# Fitting a nanobody to acyl carrier protein

How do you grip a greasy patch with an acidic rim? On bacterial acyl carrier protein, this site sets leucines, isoleucines and methionines beside aspartates. A binder has to cover the nonpolar side chains while leaving the carboxylates with either water or a polar partner.

The target sequence: MEIANQVRAFITENFYLDDSFELKDKSSLLDTGVVDSTGMLELIAHIEGAFDIEIDDDEMIPENLDSIASAADFVKKKLAEKS

The starting nanobody: QVQLQESGGGLVQAGGSLRLSCTTSGLELSDYLLSWFRQAPGEEREFVGAIRGRSGTTDYADSVKGRFTISRDNAKNTFYLQMNSLKTEDTAVYYCAAGRGILGLRVSAYDYWGQGTQVTVSS

Backbone model:
């Protein structure tokens, strides 16, 4: 999935991952420790910039953003709302 | 009704330790992000640290890393802040909070707040 691949690329380029660790699309980014609270803020800012969307405070919840899969689905929803 | 109540605040000498408790009712801790904030007079509330209720994963402000530890006991509906190596800069009213937001450092992540407990660190 194109959006999911872009999100994965940002995470792997900007946060430490052990070479033996496989970050699955549905894995919790916070619970696995891949992204801490400050890193989640950076990820959100990247997503807003990369996809030209605005994420409101009430949308900043784990259901929307705590995995590659959730974030990709959320971005698709936000892009559909723009058009 | 959801309620959060802090306890354990007080006066302590620099270098000392205190343990704060946040007793909750009306919520299941495993469903929430649980946090401590603090506020000195004339300042905004400052993030201290958070624990995810289900996983126990923690995050801390840089100013308290290595000195403060958050833990929770989901069966007792209580979570804690263990404060060691206290400094006069740690003097503040400490608040516990719970919410469903993902950005634990932001007050907007939290739906429920305690009333606060004073911690005073004397030199």
């Amino acid at each position: 999935m194109e959006i999911a691949n872009q999100v994965r690329a940002f995470i792997t380029e900007n946060f430490y991952l052990d070479d033996s660790f496989e970050l699955k699309d549905k894995s919790s980014l916070l619970d696995t420790g891949v992204v801490d609270s400050t890193g989640m803020l950076e990820l959100i800012a990247h997503i807003e910039g990369a996809f030209d969307i605005e994420i409101d405070d009430d949308e900043m919840i784990p259901e929307n953003l705590d995995s590659i899969a959730s974030a990709a689905d959320f971005v698709k929803k936000k892009l559909a709302e723009k058009s | 009704q959801v309620q959060l109540q802090e306890s354990g605040g007080g006066l302590v000498q620099a270098g000392g330790s205190l343990r704060l408790s946040c007793t909750t009712s009306g919520l299941e801790l495993s469903d929430y992000l649980l946090s401590w904030f603090r506020q000195a007079p004339g300042e905004e509330r400052e993030f201290v640290g958070a624990i995810r209720g289900r996983s126990g994963t923690t995050d801390y402000a840089d100013s308290v890393k290595g000195r403060f530890t958050i833990s929770r006991d989901n069966a007792k509906n209580t979570f804690y802040l263990q404060m060691n190596s206290l400094k006069t800069e740690d003097t503040a009213v400490y608040y516990c909070a719970a919410g469903r937001g993902i950005l634990g450092l932001r007050v907007s992540a939290y739906d429920y707040w305690g009333q606060g407990t004073q911690v005073t660190v004397s030199s």

Residues are numbered sequentially along each chain, not by an antibody scheme. All structures and outcomes here are computed, with each effect inferred by comparing predicted interfaces rather than measured.

At the start, the binder's CDR3 loop lays Ile102 and Leu103 on the nonpolar patch, and its Arg106 pairs with target Asp57. From CDR2, Arg52 and Ser55 meet target Asp31, while Asp59 hydrogen-bonds to target Ser37. Every mutation is in the binder, and each mutant is built from and compared with the current lead, initially this design.

## 1. Gly104→Pro and Leu105→Phe

In CDR3, Gly104 only grazes target Ser37, and Leu105 grazes Ser37 and Thr38. The pair is predicted to help binding and becomes the current lead.

Both new residues rest against Ser37, and Phe105 also reaches target Leu41, although binder Arg52 loses its salt bridges to Asp31 and Asp66. Proline may stiffen the loop while the ring adds nonpolar contact, but their contributions cannot be separated.

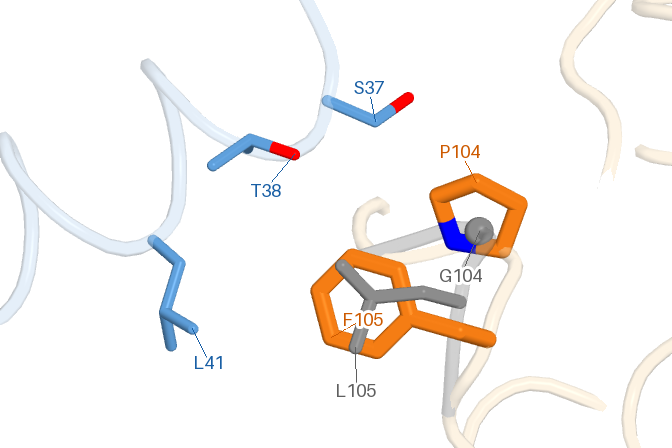
Gly104→Pro and Leu105→Phe near target Ser37, Thr38 and Leu41, with old side chains gray, new ones orange and target residues blue. The close-ups each come from a single predicted structure, whose polar contacts are dashed; the text follows the consensus of the predictions, so the two can differ.

## 2. Leu103→Ala and Ser108→Phe

Leu103 nestles against target Met40, Leu41 and Ile44, while Ser108, further along CDR3, hydrogen-bonds to target Asp57. Relative to the current lead, this mutant is expected to be very detrimental to binding.

No reliable bound arrangement emerges. Alanine removes most of a hydrophobic anchor, and phenylalanine cannot replace the hydroxyl facing a carboxylate. Either could be responsible.

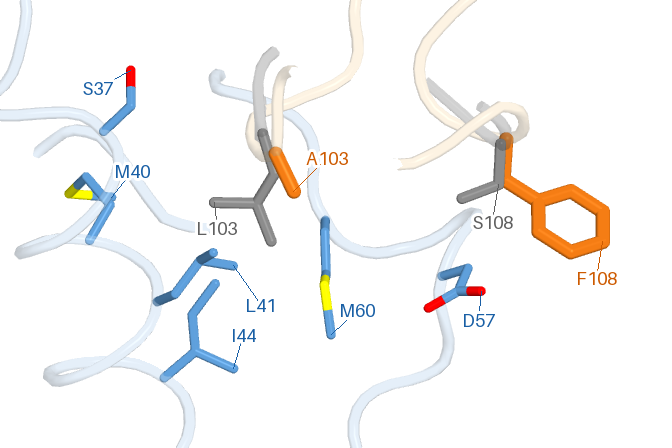
Leu103→Ala and Ser108→Phe with target Met40, Leu41, Ile44 and Asp57.

## 3. Ser55→Gly and Phe105→His

Ser55 hydrogen-bonds to target Asp31, and Phe105 lies against target Ser37 and Leu41. The mutant is predicted to bind more loosely, so the lead stays.

Gly55 hardly reaches Asp31, and His105 merely brushes Ser37. Binder Arg100 gains a salt bridge to target Glu63, while Ile102 loses touch with Asp66. Thinner contact at both mutated positions plausibly explains the decline.

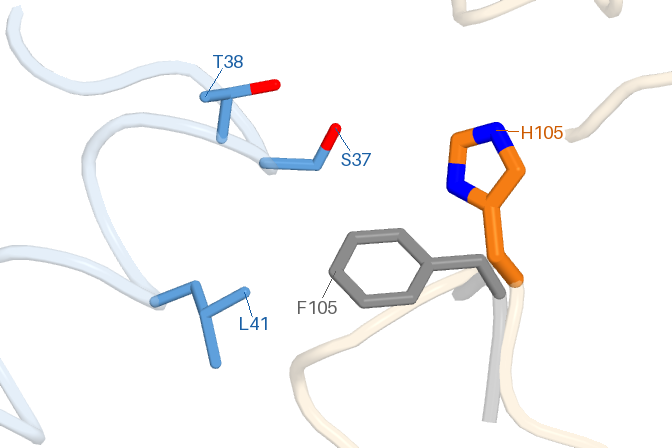
Phe105→His beside target Ser37, Thr38 and Leu41.

## 4. Leu103→Gly and Phe105→Trp

Leu103 covers target Met40, Leu41 and Ile44, with Phe105 alongside at Ser37 and Leu41. Swapping in glycine and tryptophan is expected to leave a far weaker binder.

The complex cannot be modelled with confidence. Both mutants that shorten Leu103 have now lost a dependable pose, which suggests that its side chain matters, though each carries a second mutation.

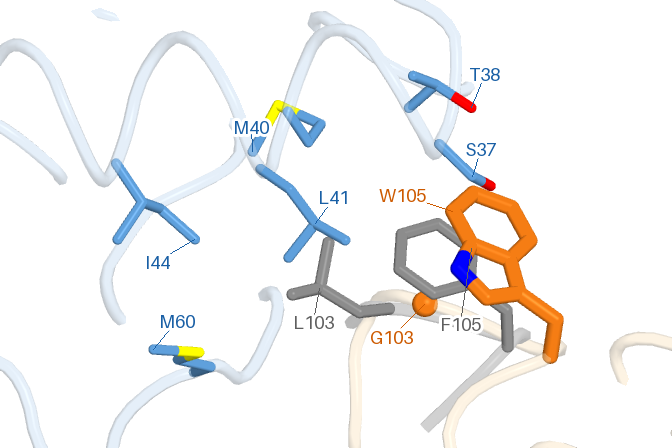
Leu103→Gly and Phe105→Trp near target Ser37, Met40, Leu41 and Ile44.

## 5. Ser55→Arg and Pro104→Leu

Ser55 bonds to target Asp31, and Pro104 sits against target Ser37. The prediction classes this pair as strongly affinity-reducing.

There is no trustworthy pose to inspect. Arginine looks like a natural partner for aspartate, but matching charges also takes suitable geometry. Losing proline's constraint on the loop is another possible cause.

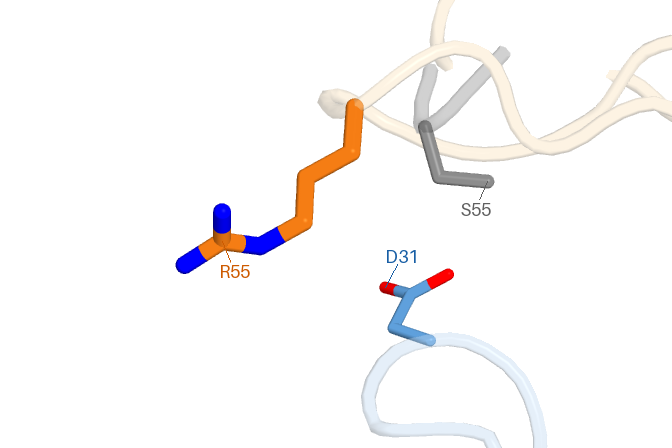
Ser55→Arg next to target Asp31.

## 6. Gly101→His and Ile102→Val

In CDR3, Gly101 skims target Met60, Ile61 and Pro62. Ile102 contacts those residues plus Leu30, Met40, Leu65 and Asp66, and forms a backbone-to-backbone hydrogen bond with Met60. These mutations are predicted to help binding greatly, and the mutant takes over as lead.

His101 hydrogen-bonds to both the side chain and backbone of Asp57 and leans on Met60. Val102 keeps isoleucine's contacts except Asp66. Elsewhere, binder Arg100 pairs with target Glu63, Ser55 loses its hydrogen bond, and Phe105 leaves Leu41. Histidine's new polar bonds are an appealing explanation, but valine may contribute too.

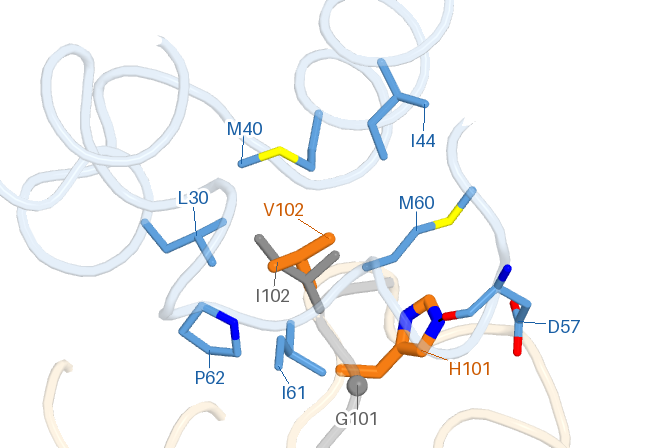
Gly101→His and Ile102→Val among target Leu30, Met40, Asp57, Met60, Ile61 and Pro62.

## 7. Arg100→Asn

Arg100, in CDR3, forms a salt bridge with target Glu63. Asparagine is computed to be beneficial for binding relative to the current lead, and is carried forward.

Asn100 only brushes target Ile61 and Pro62. Binder Ser55 regains its bond to Asp31, and His101 sits less snugly against Asp57 while still bonding to it. The contacts do not clearly explain the gain, though exposed salt bridges often contribute little because water competes for both charges.

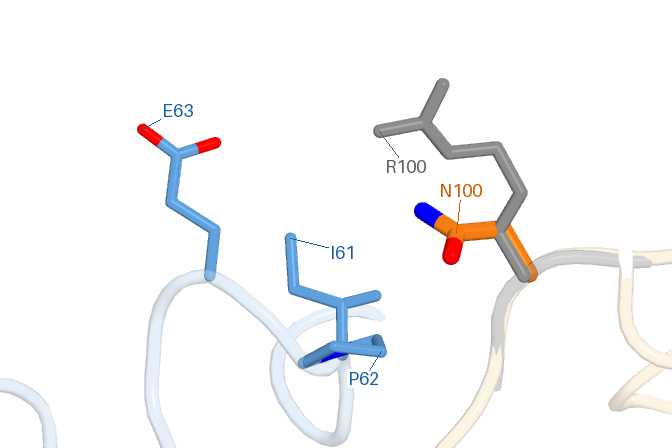
Arg100→Asn near target Ile61, Pro62 and Glu63.

## 8. His101→Pro

His101 now hydrogen-bonds to the side chain of target Asp57 and the backbones of Asp57 and Met60. With proline, the binder is expected to be far looser.

The prediction settles on no convincing pose. Proline has no hydrogen-bond donor, and its ring may distort the backbone next to Val102.

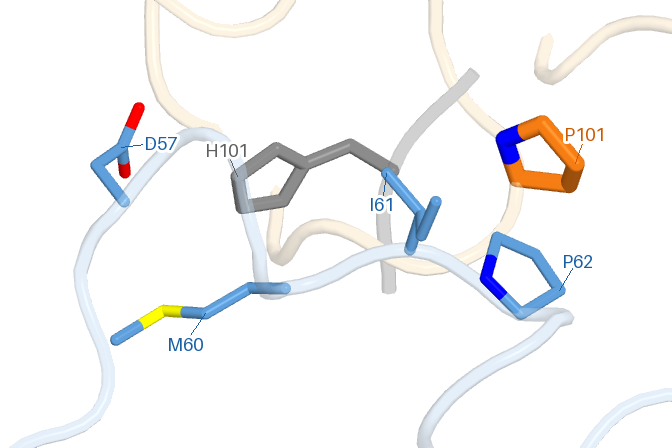
His101→Pro laid onto the earlier design's pose, with target Asp57, Met60, Ile61 and Pro62.

## 9. Ser55→Glu and Pro104→Glu

Ser55 faces target Asp31, and Pro104 rests on target Ser37. Swapping in two glutamates is predicted to weaken binding severely.

The binder cannot be placed reliably. Extra negative charge probably suits this acidic surface poorly, especially beside Asp31. This is also the second mutant to lose both Pro104 and its pose, so loop shape may be involved.

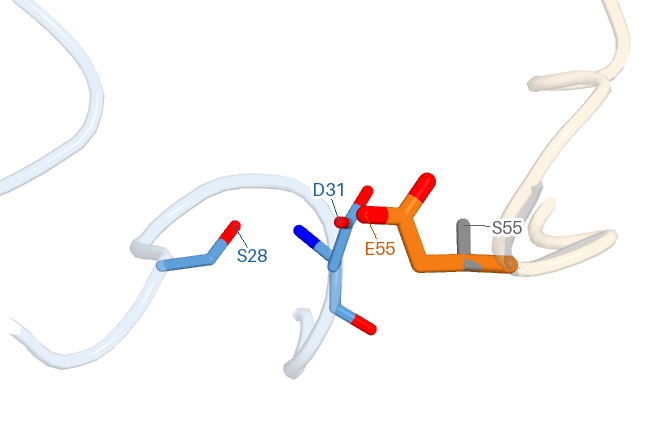
Ser55→Glu laid onto the earlier design's pose, beside target Ser28 and Asp31.

## 10. His101→Tyr

His101 links target Asp57 and Met60 through hydrogen bonds. Tyrosine is computed to be strongly affinity-reducing.

Tyr101 still bonds to Asp57 and touches Met60, but the bond to Met60's backbone disappears. Binder Ser55 also loses its bond to Asp31, while Asn100 moves against Pro62. These modest shifts hardly account for so large a drop; histidine's compact ring may simply fit better.

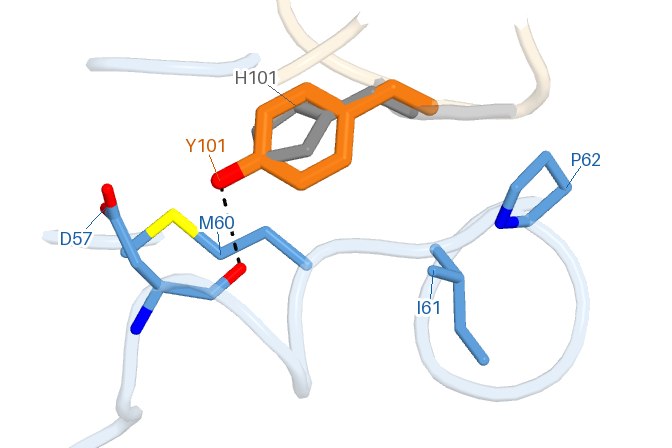
His101→Tyr with target Asp57, Met60, Ile61 and Pro62.

## 11. Arg52→Met and Arg106→Lys

Arg52 lies against target Leu30, and Arg106 forms a salt bridge with target Asp57. The pair is predicted to hinder binding and is dropped.

Met52 still touches Leu30 and Lys106 still pairs with Asp57, so the contacts leave this result unexplained. The mutant does carry less positive charge toward an acidic target.

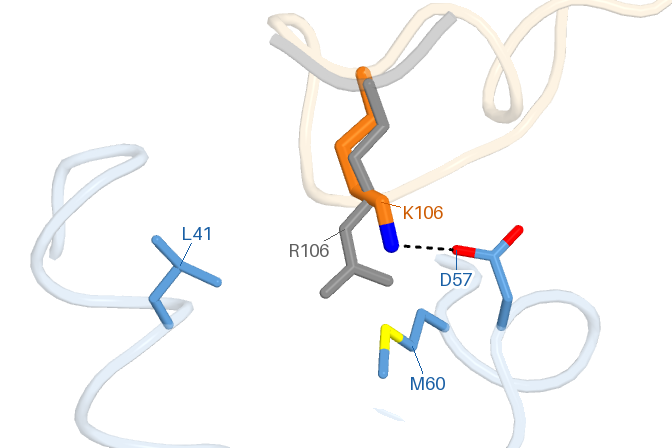
Arg106→Lys near target Leu41, Asp57 and Met60.

## 12. Ser55→Tyr

Ser55 both touches and hydrogen-bonds to target Asp31. Tyrosine is expected to be neutral for binding relative to the current lead, which keeps its serine.

Tyr55 rests against Asp31 without the hydrogen bond. Either that bond is worth little or the ring makes up for it. Since a large residue fits, bulk alone seems unlikely to explain the arginine and glutamate mutants.

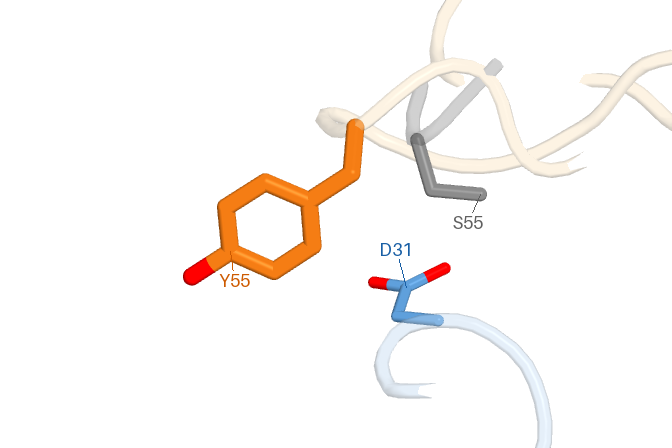
Ser55→Tyr beside target Asp31.

## 13. Asp59→Ser and Val102→Ile

Asp59 hydrogen-bonds to target Ser37, while Val102 occupies the nonpolar patch around target Met40 and Met60. This mutant is predicted to bind less tightly than the lead.

Ser59 scarcely reaches Ser37. Ile102 keeps valine's contacts and adds Ile44, and binder His101 settles against Asp57. The lost hydrogen bond may outweigh the extra contact, or isoleucine may crowd the site.

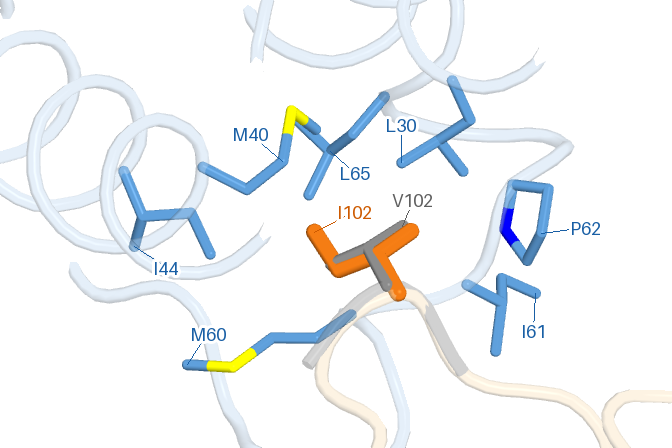
Val102→Ile among target Leu30, Met40, Ile44, Met60 and Leu65.

## 14. Arg52→Trp and Asp59→Asn

In CDR2, Arg52 touches target Leu30 and Asp59 bonds to target Ser37. Swapping in tryptophan and asparagine is expected to give a weaker binder.

Both interactions survive, so the contacts offer no explanation. Arg52 has again been replaced in a mutant that falls behind, but never on its own.

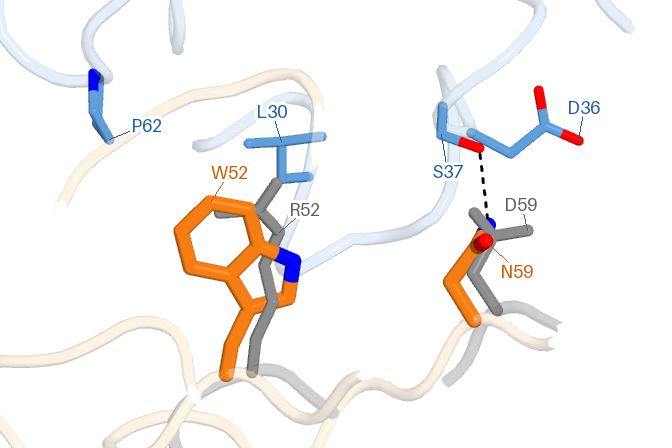
Arg52→Trp and Asp59→Asn near target Leu30, Asp36, Ser37 and Pro62.

## 15. Asn100→Asp and Val102→Pro

Asn100 lightly touches target Ile61 and Pro62, and Val102 joins its backbone to that of target Met60. The predicted classification is strongly affinity-reducing.

No credible complex is obtained. Proline lacks the backbone NH that could bond to Met60, while aspartate brings negative charge toward target Glu63. Either might disrupt the fit.

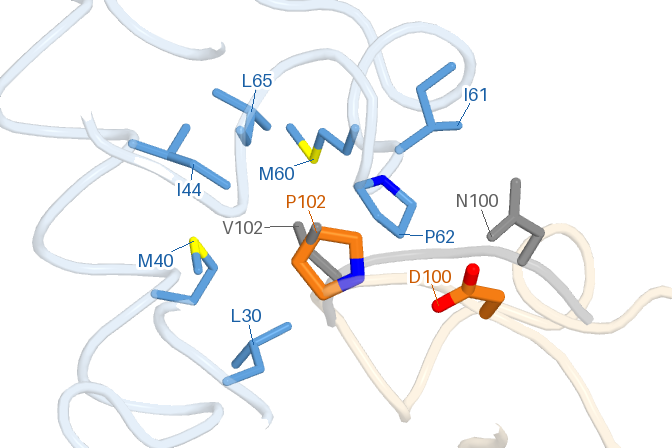
Asn100→Asp and Val102→Pro with target Leu30, Met40, Met60, Ile61 and Pro62.

## 16. Arg52→Ile and His101→Arg

Arg52 contacts target Leu30, and His101 bonds to target Asp57 and Met60. These mutations are predicted to hinder binding badly.

Ile52 keeps the Leu30 contact, and binder Phe105 regains Leu41. Arg101, however, lies against Ile61 and forms no salt bridge with Asp57. The loss of histidine's hydrogen bonds is the likeliest cause, although position 52 may share the blame.

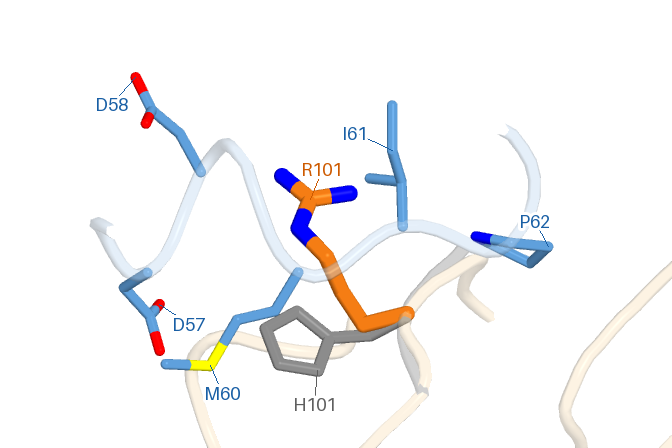
His101→Arg with target Asp57, Asp58, Met60, Ile61 and Pro62.

## 17. His101→Gly and Val102→Leu

His101 engages target Asp57 and Met60, beside Val102 on the nonpolar patch. Relative to the current lead, this pair is computed to be highly detrimental to binding.

Leu102 reproduces valine's contacts, backbone bond included, whereas Gly101 just skims Met60 and Pro62. That points again to the missing histidine, without ruling out a cost from leucine.

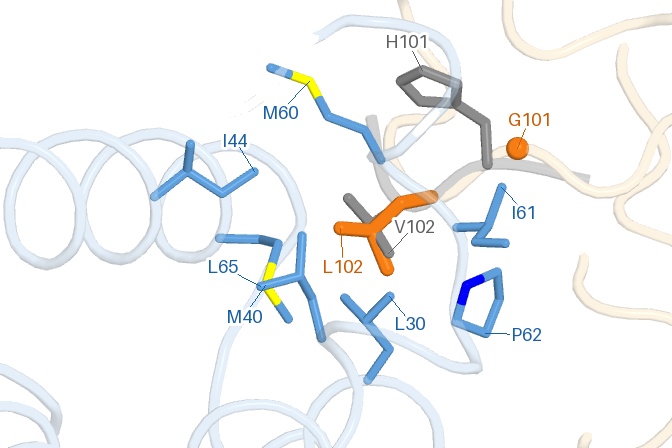
His101→Gly and Val102→Leu among target Leu30, Met40, Met60, Ile61, Pro62 and Leu65.

## What this target wants

The best design is mutant 7, carrying Arg100→Asn, Gly101→His, Ile102→Val, Gly104→Pro and Leu105→Phe. Its interface is modelled with confidence, and it is predicted to bind far better than the start.

Its sequence: QVQLQESGGGLVQAGGSLRLSCTTSGLELSDYLLSWFRQAPGEEREFVGAIRGRSGTTDYADSVKGRFTISRDNAKNTFYLQMNSLKTEDTAVYYCAAGNHVLPFRVSAYDYWGQGTQVTVSS

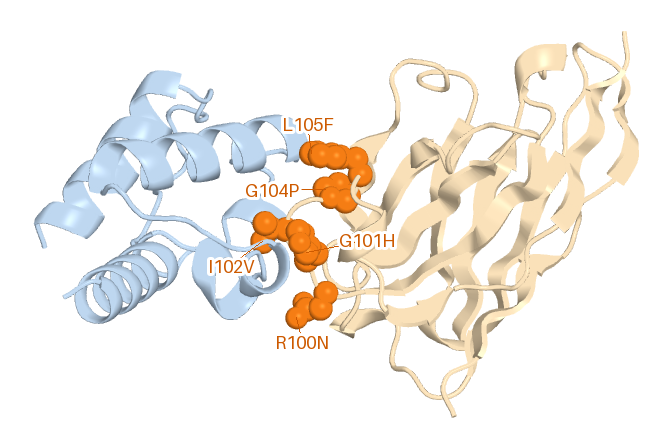
The final complex, with the target pale blue, the binder pale orange and side chains that differ from the start as orange spheres.

The predictions favor a nonpolar CDR3 center. Binder Val102 covers the patch running from target Leu30 and Met40 to Leu65 and bonds to Met60's backbone, while Leu103 covers Met40, Leu41 and Ile44. Next to them, the favored combination is rigid Pro104 and aromatic Phe105 against target Ser37.

At the acidic rim, they favor well-placed hydrogen-bond donors. The clearest case is binder His101, which reaches target Asp57 and Met60, with Arg106 and Ser108 also attending to Asp57. Neutral asparagine outperforms arginine at position 100. In CDR2, Arg54 pairs with target Asp31, position 55 accepts serine or tyrosine, and Arg52 and Asp59 seem worth keeping.

The predictions most clearly discourage replacing His101, even with another ring. On the weaker evidence of paired mutations, they also argue against shortening Leu103, putting proline at 102, giving up Pro104, and adding carboxylates near the target's own.